Designing a nanobody against tryptophan decarboxylase 2-like

How can one binder suit a surface where leucine and tryptophan lie among charged side chains? This site on tryptophan decarboxylase 2-like from Branchiostoma floridae, a helix and its neighboring loops, offers nonpolar surface to cover beside polar groups that need partners once water is displaced. All structures and outcomes here are computed predictions of the interface, not measurements.

Target sequence: MWLPLKMFGVGVFREALKEKLLLARYFHGKLKETGQFELPLEPELSVVLFRATAPPGVNINNFNQQLLDGLNSDGKIFMTPAVLSDQFYLRVCVLCFKAHIDHIDLCFSLIQDKRLYLWESLRSDA

Starting nanobody: QVQLVESGGGSVQAGGSLRLSCAASGSTSNIIILGWFRQAPGKEREGVAALSVRKGTLYYANSVKGRFTVSLDNAKNTVYLQMNSLKPEDTALYYCAAEALVKSTGRYRLYPMYWGQGTQVTVSA

Predicted starting complex, target first:
């Protein structure tokens, strides 16, 4: 019995994918429970799409572009954009980056902190 | 942990004024954002006005700018929405909302949202 096959065989691979889907559903649920985010799709596989609500009078696409850029610029987590029907969303793929629930909780915390920072520091005249 | 009680809704003719009030009680020292949202029948809830308690930054939807004023009376823990020059399109259920910091026992901060029950504003032509 070869150890790499035992560690990375079909059964282990399927269990790793199930874990990533559960983490994606967990992340989606945390965002949804805040009431501060819009989630257009239920998670399939390891992808979560979301966008934060913007302050009144602030363009929500521009707000979420700044949220994405701020989070990526900090260098602790990385996300990609997705545009659906001219609406800007943030896309998290758990499969490549998230090995554990603690990483998901950190990601959630960083998103929440950056969202609040933007809500407190954006001005409609900018 | 935060309770919001709204008042001041009602019916008014176009061009009229109303003042909405939202009294906050409970753990009010941790409130960071206060705001007003509205939902018209068949439409999604939208933000009308918001205030950052810590910075004093004010936000207004473009459709209400110059007509509505949000303000806070810290002594009474009450946020107001003064609505002037009301139009039929302002007809909606208006909600007070608060975002408060809750320091959990863990490493992560939580920012729960609290909502009032809503007060109806109806503007007739």

Numbering is sequential along each chain, with no antibody scheme. Every mutation is in the nanobody, and each round is built on and compared with the best design so far.

1. What happens with Tyr59 to Phe and Glu99 to Lys? Tyr59 in CDR2 lies against target Pro55, Pro56, Val58, Trp119 and Leu122, hydrogen bonding to the backbone of the last two. Glu99 in CDR3 hydrogen bonds to target Gln36 and forms a salt bridge with Arg115. Predicted affinity is far lower, and no reliable pose emerges. Either the missing hydroxyl or the positive charge facing Arg115 could be responsible.

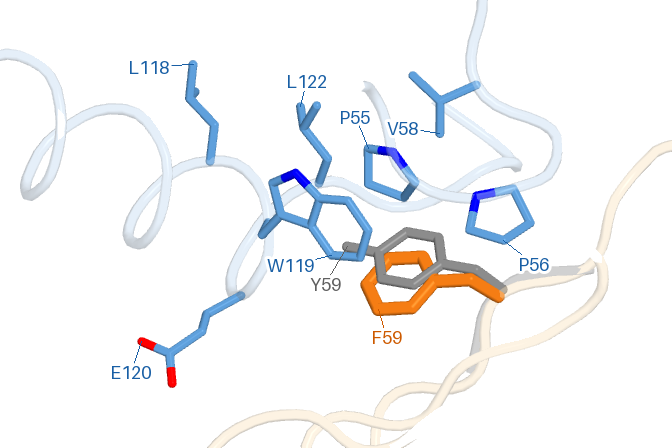
Tyr59 to Phe, overlaid on the earlier pose near target Pro55, Pro56 and Trp119, with the old side chain gray, the new orange and target residues blue. In every panel, a dashed line is a polar contact in that particular model; the discussion ignores those that don't recur across predictions.

2. How does Glu99 to Asp fare alongside Tyr108 to His? Glu99 pairs with target Gln36 and Arg115, while Tyr108 in CDR3 rests on target Asp105, Leu106 and Ser109. The variant ranks far lower and cannot be placed with confidence. Both side chains shrink, but their effects cannot be separated.

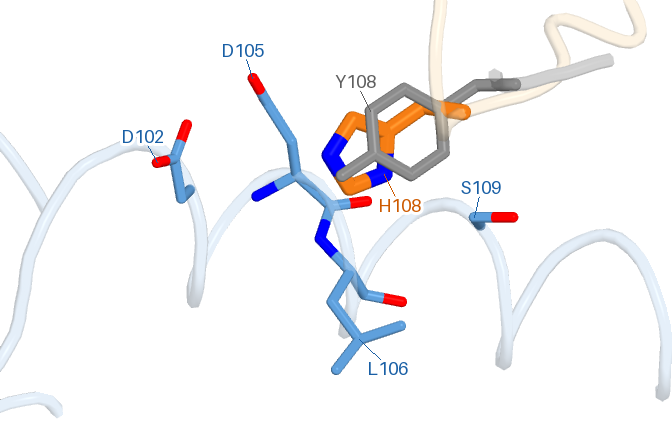
Tyr108 to His beside target Asp105, Leu106 and Ser109.

3. What of Thr57 to Lys with Glu99 to Lys? Thr57 in CDR2 only grazes target Glu120 and Leu122, and Glu99 holds its salt bridge to target Arg115. The result is a large predicted loss, with an uncertain pose. Lys99 is shared with round 1, which suggests repulsion from Arg115, though it is never tested alone.

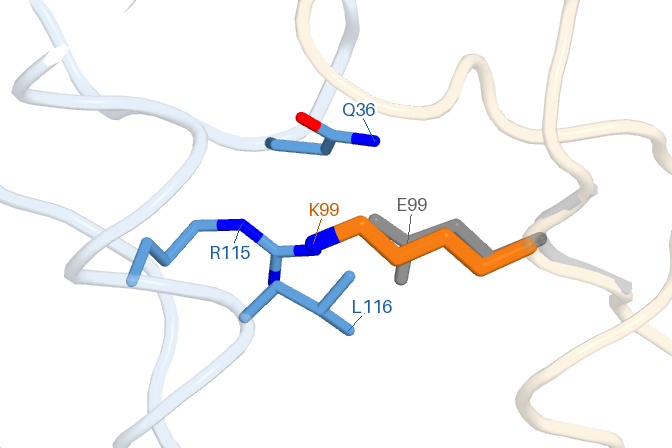
Glu99 to Lys, overlaid on the earlier pose near target Gln36, Arg115 and Leu116.

4. Does Arg109 to Lys matter? This CDR3 arginine just brushes target Asp113. Predicted affinity is about the same, and Arg109 stays. Lysine skims target Ser109 and Asp113, while the nanobody's Glu99 loses its hydrogen bond to target Gln36. Keeping the charge at a loose contact probably changes little.

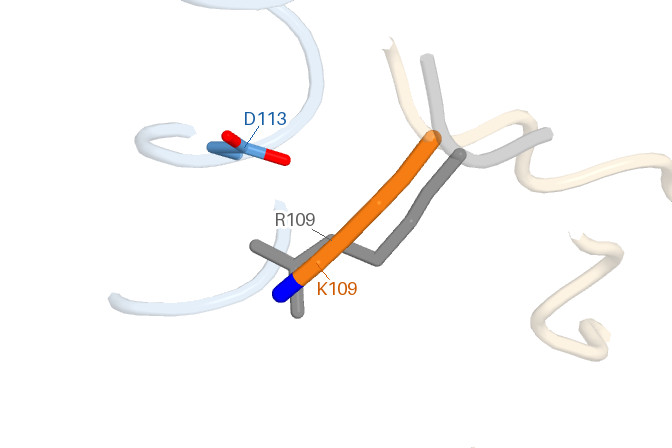
Arg109 to Lys beside target Asp113.

5. What does Ser52 to Asn do? Ser52 in CDR2 has only a glancing contact with target Glu120. The variant is expected to be a much weaker binder, and its placement is unreliable. So faint an original contact does not explain the drop.

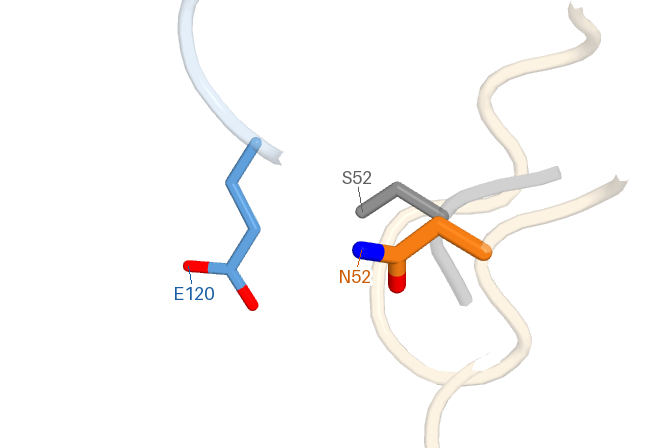
Ser52 to Asn beside target Glu120.

6. What follows from Arg54 to Thr? Arg54 in CDR2 forms a salt bridge with target Glu120. Predicted affinity is far lower, with no dependable pose. Threonine is short and neutral, so it presumably cannot replace that pairing.

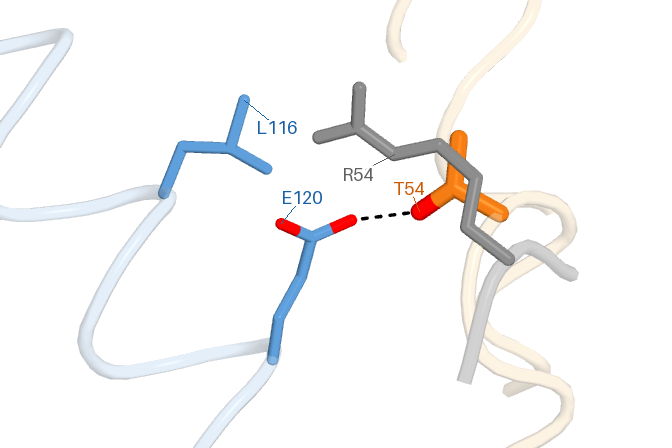
Arg54 to Thr near target Leu116 and Glu120.

7. How do Tyr108 to His and Tyr111 to Ser combine? Tyr108 lies on target Asp105, Leu106 and Ser109. Tyr111, also in CDR3, covers target Gln112 and Leu116, hydrogen bonds to Asp113, and bonds to Gln36 through its backbone. This is a predicted gain, and both mutations carry forward.

His108 makes no lasting contact, and Ser111 keeps only the backbone bond. Elsewhere, the nanobody's Leu110 now meets target Leu116, its Ala50 meets Trp119, and its Glu99 lies against Gln36. Smaller side chains may let the loop settle differently, but neither mutation can be credited alone.

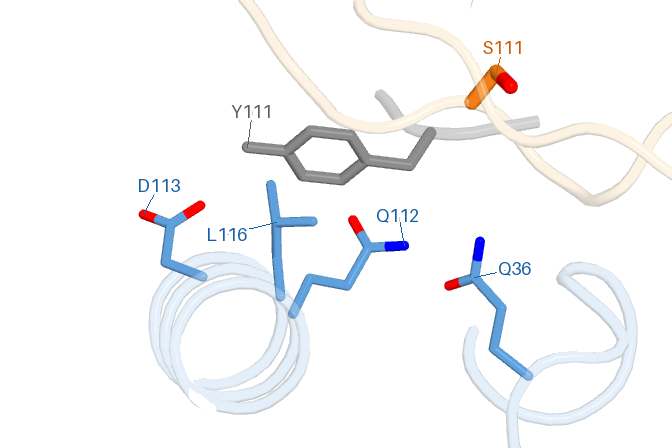
Tyr111 to Ser among target Gln36, Gln112, Asp113 and Leu116.

8. Where does Arg54 to Lys lead? The arginine is still paired with target Glu120. The variant ranks lower. Lysine touches Glu120 without a salt bridge. The nanobody's Tyr59 and Leu110 lose contacts, although its His108 reaches target Asp105 and Ser109. Together with round 6, this suggests that arginine's reach and broad guanidinium group matter beyond charge alone.

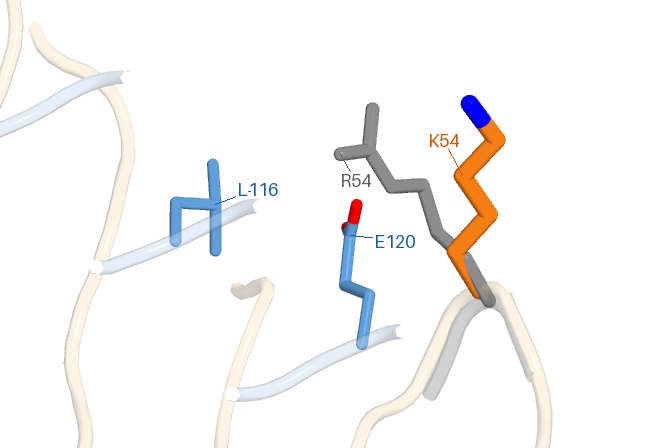
Arg54 to Lys near target Leu116 and Glu120.

9. What is the effect of Ile33 to Trp? Ile33 in CDR1 nestles against target Leu116 and Trp119. A much weaker binder is predicted. Tryptophan keeps Trp119 but loses Leu116, and the nanobody's Ala50 and Tyr59 lose target Trp119 and Ser124, respectively. The rigid indole is probably too bulky for this nonpolar patch.

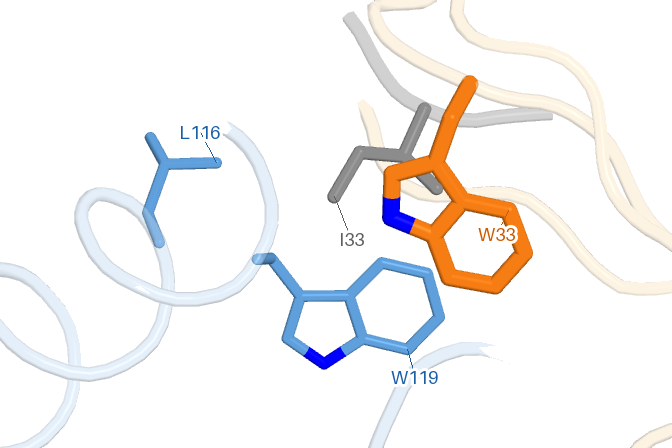
Ile33 to Trp beside target Leu116 and Trp119.

10. What about Ala50 to Lys with Arg54 to Tyr? Ala50 in CDR2 sits against target Pro56 and Trp119, and Arg54 pairs with target Glu120. Predicted affinity is far lower, and the pose is unresolved. Losing the arginine fits rounds 6 and 8, but crowding a charged lysine into a nonpolar spot could also contribute.

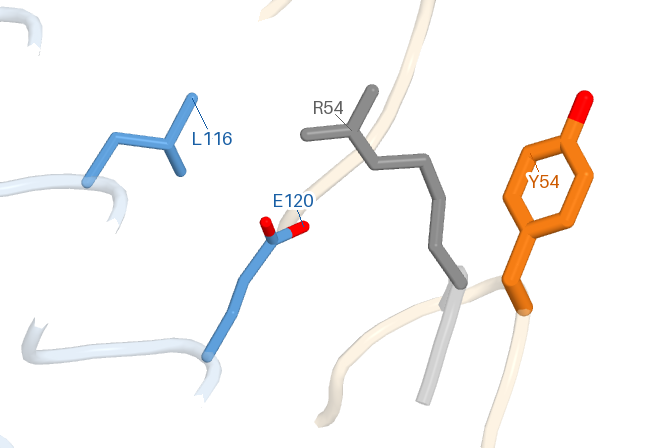
Arg54 to Tyr, overlaid on the earlier pose near target Leu116 and Glu120.

11. How does Pro112 to Lys perform? This CDR3 proline rests on target Thr34. Predicted affinity is higher, and Lys112 is kept.

Lysine still touches Thr34, and the main changes lie elsewhere. Framework Phe37 meets target Thr53, and framework Glu44 contacts target Gln87 and forms a salt bridge with Arg51. Meanwhile, the nanobody's Ala50, Lys55 and Tyr59 each give up some contact. Removing proline's backbone constraint may let the nanobody shift and engage its framework.

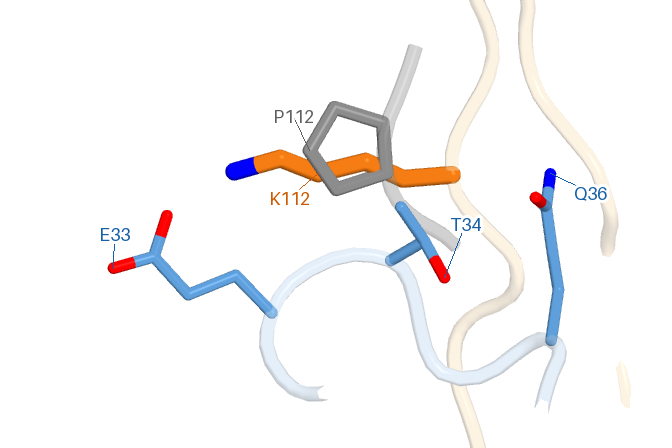
Pro112 to Lys near target Glu33, Thr34 and Gln36.

12. What comes of Lys55 to Tyr? Lys55 in CDR2 scarcely reaches target Glu120. The ranking is essentially unchanged, so Lys55 remains. Tyrosine is equally marginal at Glu120, which may explain the tolerance. The nanobody's Lys112 also leaves target Thr34, and its Glu44 approaches the like-charged target Glu38.

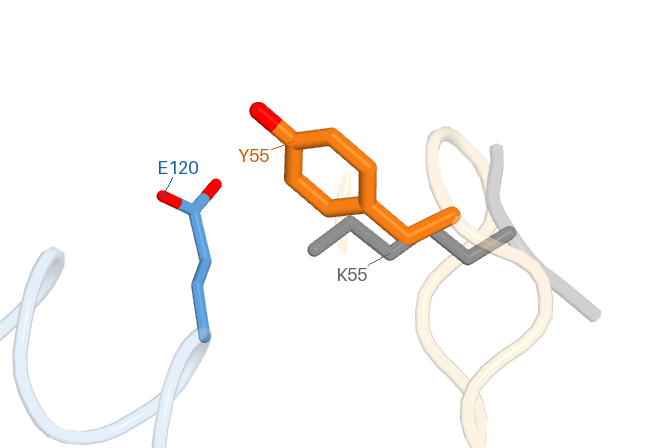
Lys55 to Tyr beside target Glu120.

13. How do Ser111 to Thr and Met113 to Gln fare? Ser111 now hydrogen bonds to target Gln36 and, through its backbone, to Gln36 and Gln112. Met113 in CDR3 lies on target Trp119 and shares a backbone hydrogen bond with Thr34. The predicted loss is large.

Thr111 loses the backbone bond to Gln36. Gln113 keeps the Thr34 bond but trades Trp119 for target Gly35 and Gln36. A polar amide probably suits the indole less well than methionine does, though threonine's branching may also interfere.

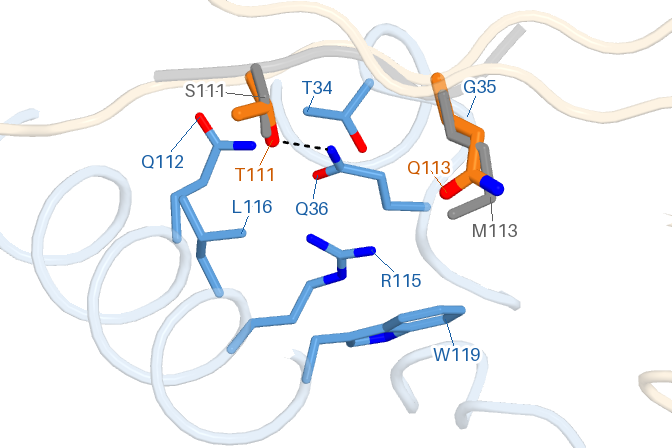
Ser111 to Thr and Met113 to Gln near target Thr34, Gln36, Gln112 and Trp119.

14. What happens with Ser52 to Asn and Thr57 to Ile? Neither CDR2 residue has a persistent target contact at this stage. The variant is expected to be a stronger binder, and both mutations are retained.

Asn52 only grazes target Glu120, while Ile57 lies against Glu120 and Arg123. The nanobody's Lys55 gains a salt bridge with Glu120 and its Tyr59 contacts target Trp119, though its His108 loses a hydrogen bond to target Asp113. Isoleucine may suit the hydrocarbon stems of these charged side chains, but it is not tested alone. Given the predicted loss in round 5, Asn52's effect seems to depend on its surroundings.

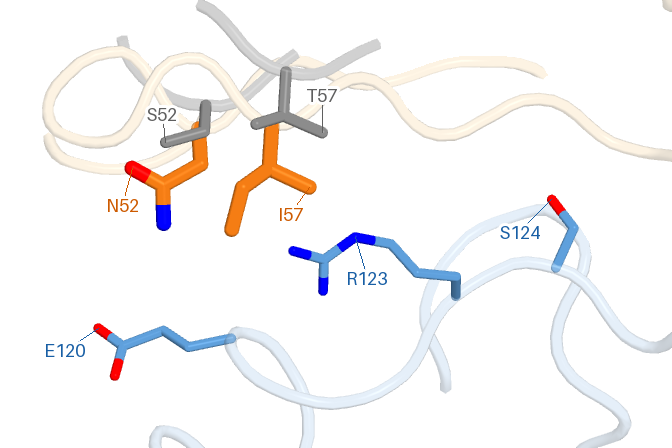
Thr57 to Ile and Ser52 to Asn near target Glu120, Arg123 and Ser124.

15. What does Glu99 to Asp do by itself? Glu99 still bonds with target Gln36 and Arg115. Predicted affinity holds about level, and Glu99 stays. Aspartate preserves both interactions, and the nanobody's Met113 adds contact with Gln36. Charge appears to matter more than length in this design, so the loss in round 2 may reflect the accompanying mutation or the earlier background.

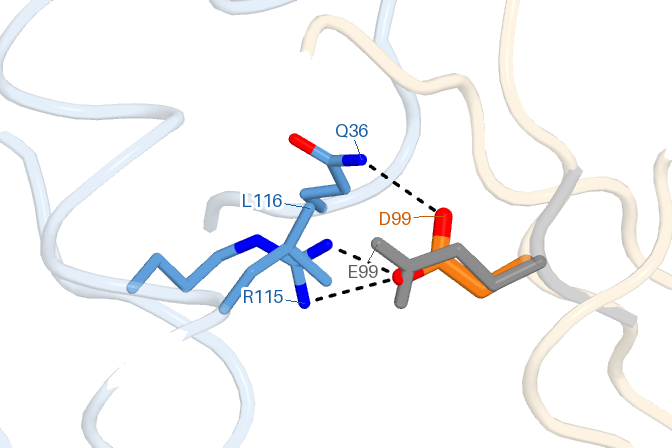
Glu99 to Asp near target Gln36, Arg115 and Leu116.

The best design overall comes from round 14 and carries Ser52 to Asn, Thr57 to Ile, Tyr108 to His, Tyr111 to Ser and Pro112 to Lys. Its interface is confidently modelled, and its predicted affinity is far higher than that of the starting nanobody.

Final nanobody: QVQLVESGGGSVQAGGSLRLSCAASGSTSNIIILGWFRQAPGKEREGVAALNVRKGILYYANSVKGRFTVSLDNAKNTVYLQMNSLKPEDTALYYCAAEALVKSTGRHRLSKMYWGQGTQVTVSA

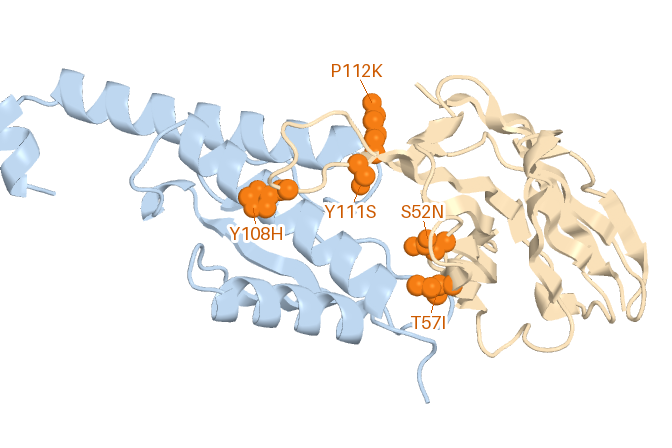
The final complex, with the target pale blue, the nanobody pale orange and side chains that differ from the start as orange spheres.

The predictions favor nonpolar cover for target Trp119, supplied by the nanobody's Ile33, Tyr59 and Met113, with a small Ala50 against target Pro56. They favor an acid at nanobody position 99 for target Arg115 and Gln36, and a small polar Ser111 bonding to target Gln36 and Gln112. In the final model, target Glu120 is met by Lys55, Arg109 and the nonpolar Ile57, with Arg109 also pairing with target Asp113. The nanobody's His108 and Leu110 lie along the helix, while Lys112 in place of proline accompanies framework contacts, including Glu44 with target Arg51.

Arg54 is worth keeping because every variant replacing it ranks lower, although it makes no steady contact in the final model. The predictions also argue against tryptophan at nanobody position 33. Less certainly, since these mutations appear only in pairs, they disfavor lysine at 50 or 99 and the combination of Thr111 with Gln113.